# Side chains at a minibinder interface with a mycobacterial protein

The target was a secreted protein from Mycobacteriaceae, possibly a single domain of it, and the binding site spanned several loops and neighboring strands. The binder was a helical miniprotein of 79 residues.

Target sequence: MRPARILAAATLMAATGFGGLGTAATAGATTKEEVAVNGTFRVTSIGDWAQTNDQYHGEPTVYQTWTISSSCITFQECHGTVTSDQGWSAPLYMNDGMMWKVRRNVPNWEHCEDGTAFTGEQTYYFYPVDTNGEYKLGSPVMAGKDKTFGPSGACGQNQWLDIAMPLRLDRLA

Starting binder: MSEATRRIRRIIERLQEEYREEGRVVGLSESELEAFLKNAGRSEPERNVRALEALFGVPFDPEDREELLRLFREVRAER

Here is the predicted structure of the unmutated complex.
């Protein structure tokens, strides 16, 4: 959870931390085109602060470049696509006026002791932030979490594997 | 909270303010900082410093890096 989640900075739940959107100055004047996220981003999943099942356990930091294309039906509902330089594409959406989400399956995400592998379900969630980690529409920096889990029963274990990393996106163009 | 932890907090808060204009810094929210400091001794000192630099989007000056490393080592040794 952010607090444990980004929050990008702050508390809820699935959660989410989290108020109404926009600045007071722009809420009534914000257009849906201004809300849409588009461009090329450097994406950093910060493995040094990874948590496995909510306990710190370092992982390699992951760097990606994303190309994002999106458009908005309203300032609270947007859809698009992420294309990663790691060779995958996935849908992108925002449906609460603030939090952007990208979900994908990660084939062969983790391996069992017998060498077989299982698929992880990965969710990136993020929103634009100011230097204090608070929501700021139009910011070239977004913050969030990169969270992947495997299903219960993987490797014959009746426990889920959940790995979460802090996430930062920096607009390149 | 130990004295080493309080000094770490002060350094992080200072760096967040200093880099506000330069790094397009995404600092830690109050709750994120609190959660991190509560668990700082569970991670390697070098990982903690790298993670802070990655979150801030800038490398820290060598003097700040060394002081943070020293304090994180102290916090880890207190466990």

On one side of the site, target loops presented I46, D48, W49 and Y56, mainly to the binder's second and third helices. On the other, target V129, V141 and R168 in strands, with T131 and N132 in a loop, met the binder's first helix and the loop following it. All structures and effects on binding described here were computed, and none was tested by experiment.

## The loop after helix 1

The first mutant, V25->P, was predicted to bind far better than the start. Valine in this binder loop had only grazed target D130, T131 and R168. Proline lay against V129, D130 and V141, and its backbone hydrogen-bonded to R168. Binder V26 gained main-chain hydrogen bonds with target D130 and G133, and binder R47 bonded to the backbone of target E59. Proline restricts backbone rotation and may have held the loop in a shape that suited the strands. The edit was kept.

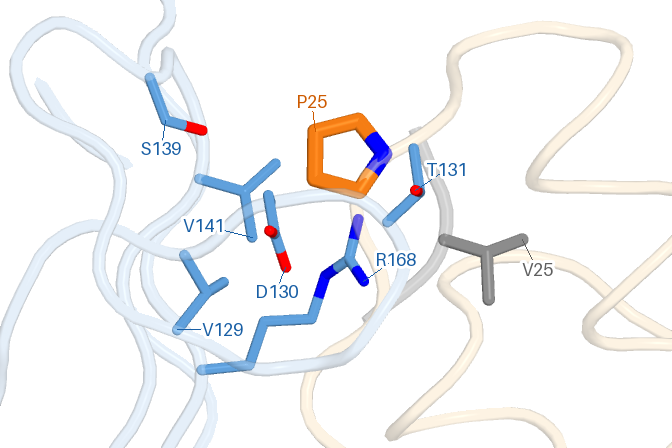
V25->P near target V129, D130, T131, V141 and R168, with the old side chain gray, the new one orange and target residues blue. Each close-up shows one of several predicted models, with close polar atoms joined by dashes; the text counts only contacts that most of the models share.

## The helices and the target's loops

With N48->E in helix 3, predicted affinity was lower than for the best design so far. Asparagine had hydrogen-bonded to target W49, whereas glutamate found no lasting partner on the target. A charge beside the largely nonpolar indole may have been costly to shield from water. N48 stayed.

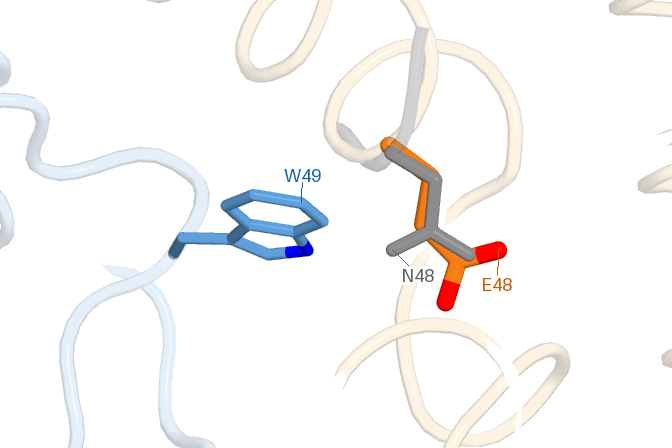
N48->E beside target W49.

A51->I, also in helix 3, left predicted binding about the same. Alanine had touched target W49, and isoleucine reached D48 as well. The binder shifted, and V26 lost its main-chain bonds while L28 formed one with target T131. Gains and losses plausibly cancelled, and the edit was not adopted.

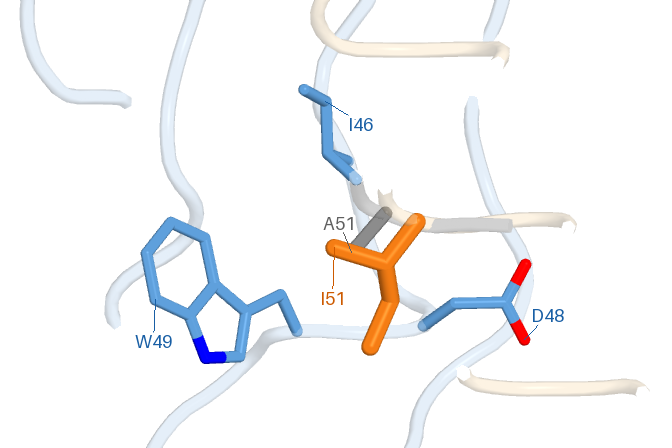
A51->I with target I46, D48 and W49.

The modelled interface improved with E30->P in helix 2. Glutamate had made no stable contact, but proline rested against target N132. Binder S29 also met target G133, although binder P25 drew away from D130. Proline is often well suited to the start of a helix, so it may have steadied this corner while adding contact. It was carried forward with P25.

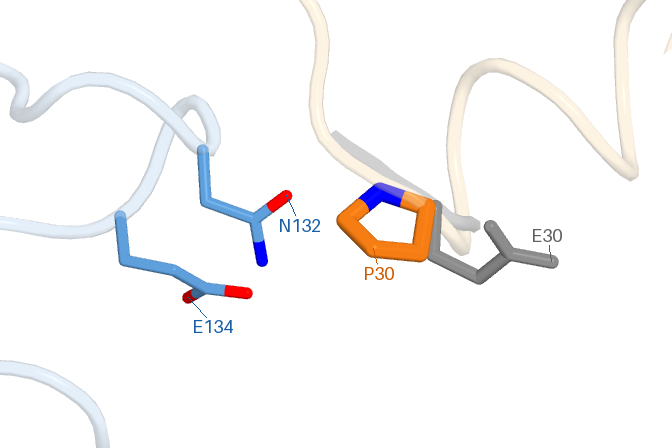
E30->P near target N132 and E134.

L52->E in helix 3 was computed to be highly unfavorable and was rejected. Leucine had lain against target W49, and the mutant could not be placed reliably on the target. A carboxylate probably suited neither the aromatic surface nor the binder's own hydrophobic packing.

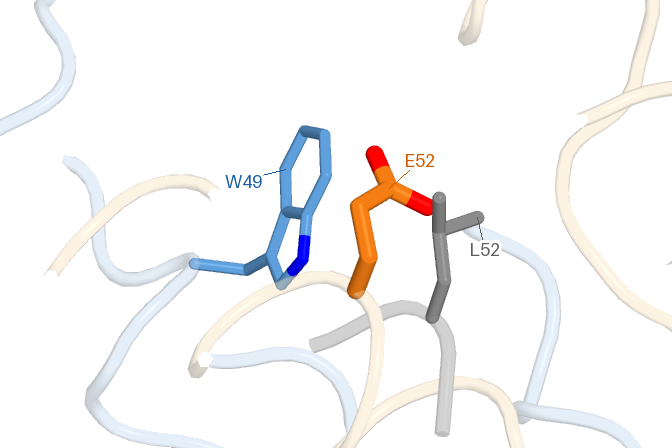
L52->E beside target W49.

In helix 1, R20->T was predicted to diminish binding greatly. Arginine had touched target T131 and hydrogen-bonded to N132. The shorter threonine engaged only T131, although it hydrogen-bonded there. Binder P25 and P30 also parted from target V129 and N132, respectively. Arginine's reach or charge may have mattered, and it was retained.

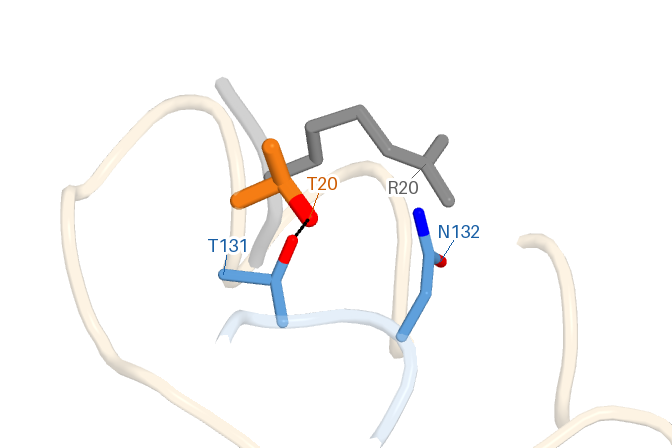
R20->T with target T131 and N132.

## The binder's loops and the target's strands

Predicted affinity was far lower with G57->E, in the loop after helix 3. Glycine had only brushed target R168, and the mutant had no dependable binding mode, so the contacts offered little explanation. Glycine may have allowed a turn or a close approach that glutamate could not. The edit was discarded.

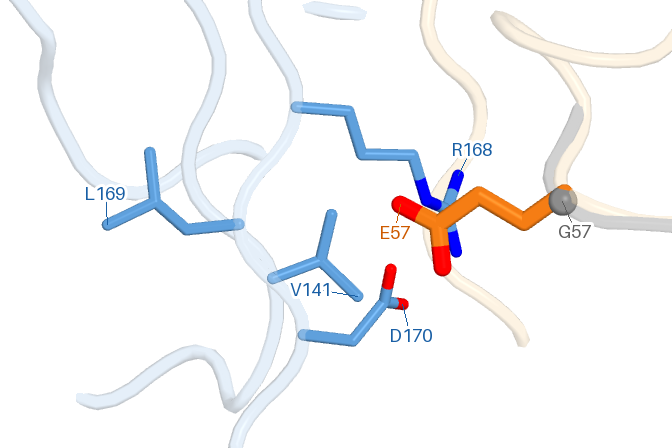
G57->E laid onto the earlier design's pose, near target V141, R168, L169 and D170.

The reversal P25->V was predicted to bind far worse than the best design so far. Valine preserved the contacts with target V129, V141 and R168 and even added D130. However, binder V26 lost its main-chain bonds and binder P30 left target N132. This suggested that proline acted through the shape of the loop more than through its own contacts, and P25 remained.

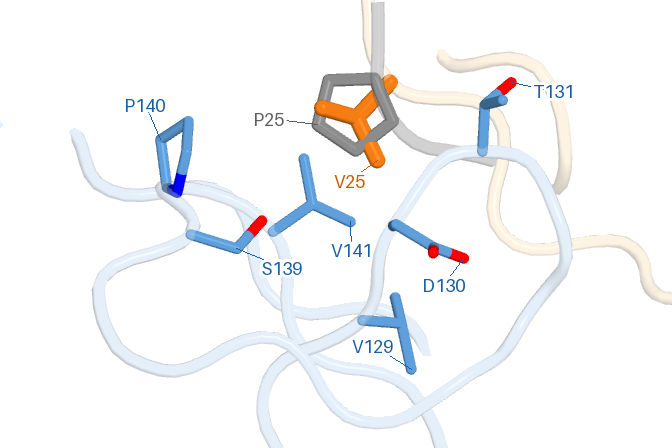
P25->V among target V129, D130, T131, S139, P140 and V141.

The modelled interface deteriorated sharply with L28->S in the same loop. Both side chains merely skimmed target N132 and G133, so their direct contacts did not explain the result. Nearby, binder V26 and S29 lost their hold on target G133, and P25 left target V129. Leucine may have supported the loop through hydrophobic packing that a small polar serine could not supply. L28 was kept.

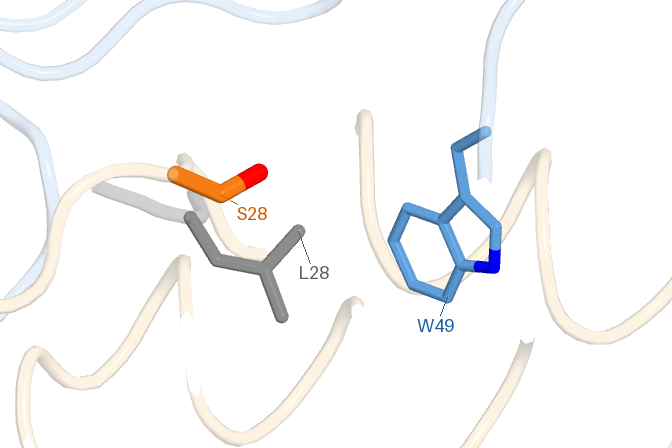
L28->S shown with target W49.

## Helix 3 at D48 and W49

N48->G made little difference to predicted affinity. The hydrogen bond to target W49 disappeared, as did the contacts of binder L52 and L55 with that ring, while binder S43 moved against it. The bond thus appeared dispensable, which suggested that the earlier glutamate had suffered from more than its loss. The best design so far kept asparagine.

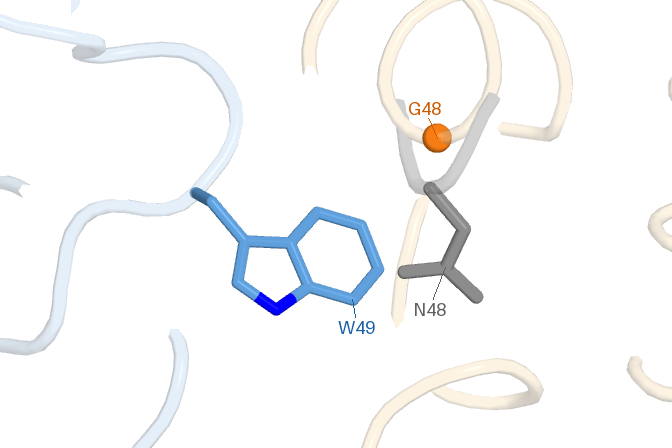
N48->G beside target W49.

Its neighbor R47->Q was computed to be strongly unfavorable. Arginine had stretched along target D48 and G58 and formed a salt bridge with D48. Neutral glutamine still touched D48, but it could not pair with the charge and no longer reached G58. This acidic spot appeared to favor a long, positive side chain, and R47 stayed.

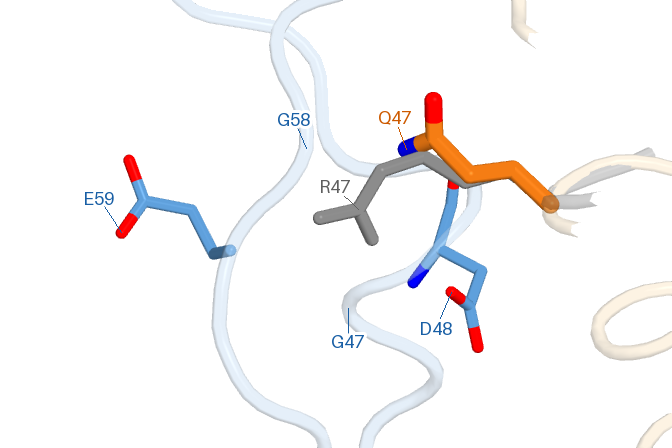
R47->Q with target G47, D48, G58 and E59.

N48->L was predicted to bind worse and was set aside. Leucine replaced the hydrogen bond to target W49 with nonpolar contact, the binder shifted, and binder L52 came off the ring. Since glycine had lost both the bond and the L52 contact without a clear penalty, leucine's branched bulk was the likelier problem.

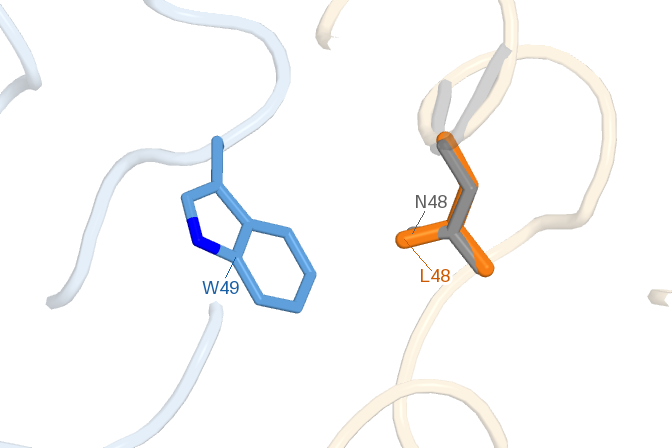
N48->L beside target W49.

## The loop around G133 and the aromatic patch

G27->W, in the loop after helix 1, gave a much lower predicted affinity and was dropped. Glycine had made only glancing contact with target A143 and R168, whereas tryptophan pressed against V129, G133 and A143. Yet binder P25 lost target V129, and V26 lost its main-chain bonds. The large ring probably gained its contacts by distorting the loop.

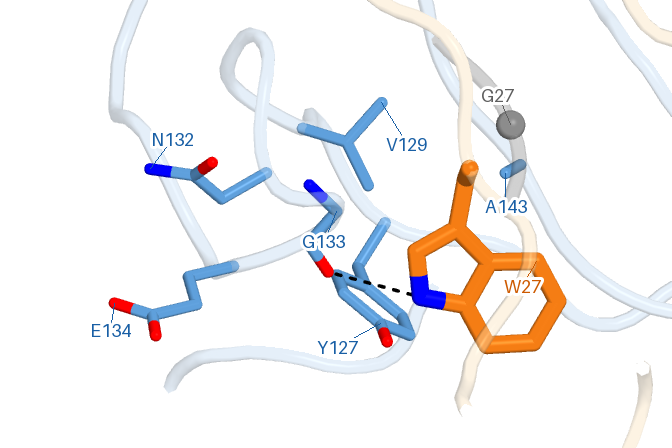
G27->W among target Y127, V129, N132, G133, E134 and A143.

Back in helix 3, N48->Q was computed to be roughly neutral and was not carried forward. Glutamine leaned on target W49 without asparagine's hydrogen bond. Binder L52 and L55 left the ring, while N39 joined it and R42 met target Y56. Position 48 therefore seemed to accept a neutral amide or no side chain more readily than an acid or a branched hydrocarbon.

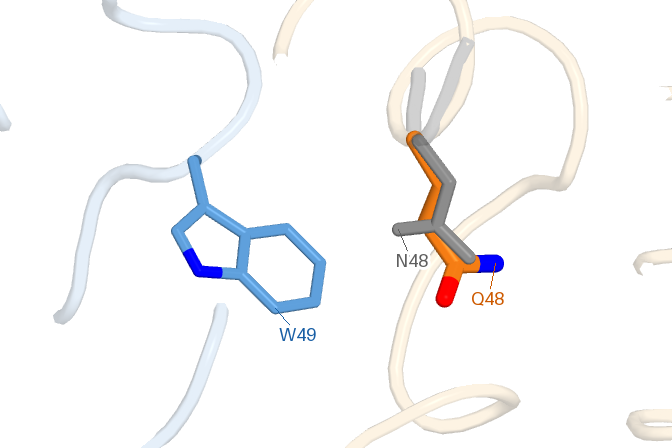
N48->Q beside target W49.

The loop edit V26->M also left predicted binding essentially unchanged, so valine remained. Methionine kept the main-chain bond to target D130, lost the one to G133 and added contact with T131. Binder P25 and P30 parted from target V129 and N132, so those losses alone probably did not explain the earlier penalties. A position that worked mainly through its backbone could plausibly tolerate another nonpolar side chain.

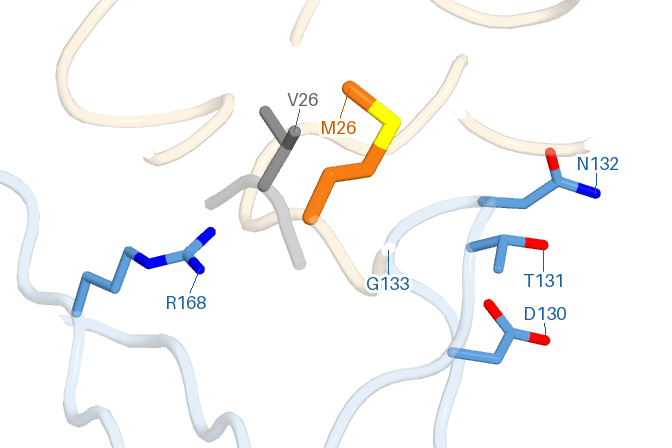
V26->M with target D130, T131, N132, G133 and R168.

S43->P, in the loop before helix 3, was predicted to boost binding. Serine had scarcely reached target Y56, while proline nestled against both W49 and Y56. Binder R42 replaced N39 at Y56, and binder R20 gave up its hydrogen bond to target N132, which thus appeared inessential. Proline's ring fits well against aromatic faces, and it may also have stiffened the loop. The edit was kept.

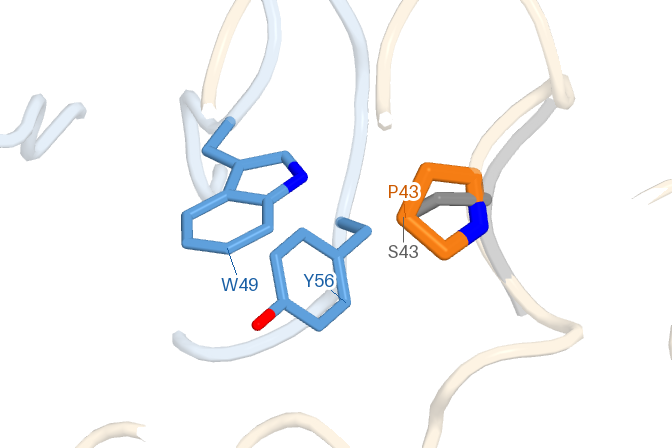
S43->P with target W49 and Y56.

## The interface as a whole

The best design overall carried V25->P + E30->P + S43->P. It was predicted to bind far better than the start, and its interface was modelled with confidence.

Final binder: MSEATRRIRRIIERLQEEYREEGRPVGLSPSELEAFLKNAGRPEPERNVRALEALFGVPFDPEDREELLRLFREVRAER

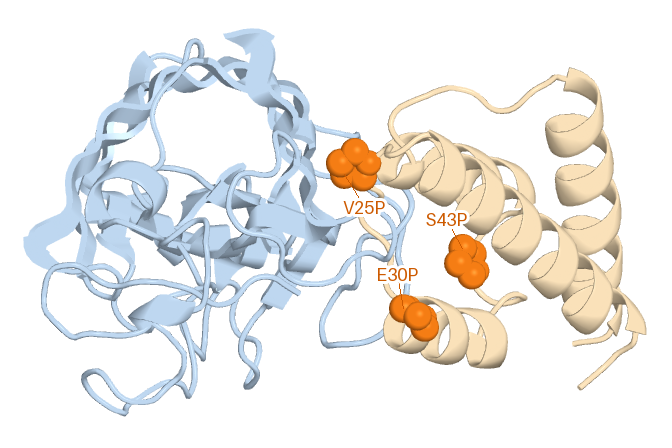
The whole final complex, with the target pale blue, the binder pale orange and the side chains that differ from the start as orange spheres.

The predictions favored a binder that surrounded target W49, I46 and Y56 with nonpolar side chains, here F36, P43, A51, L52, A54 and L55. They also favored positive charge at target D48, supplied by binder R47 and R50, of which only R47 was varied. Across the site, they preferred proline at binder position 25 against target V129 and V141, proline at 30 beside target N132, and a long arginine at 20 near target T131. The backbone of binder V26 paired with the target's loop.

Glutamate at binder positions 48, 52 or 57, leucine at 48, a bulky ring at 27 and a small polar residue at 28 were all computed to be unfavorable. Overall, the models favored local rigidity at the binder's turns, with glycine preserved at 27 and 57 and leucine at 28 and 52.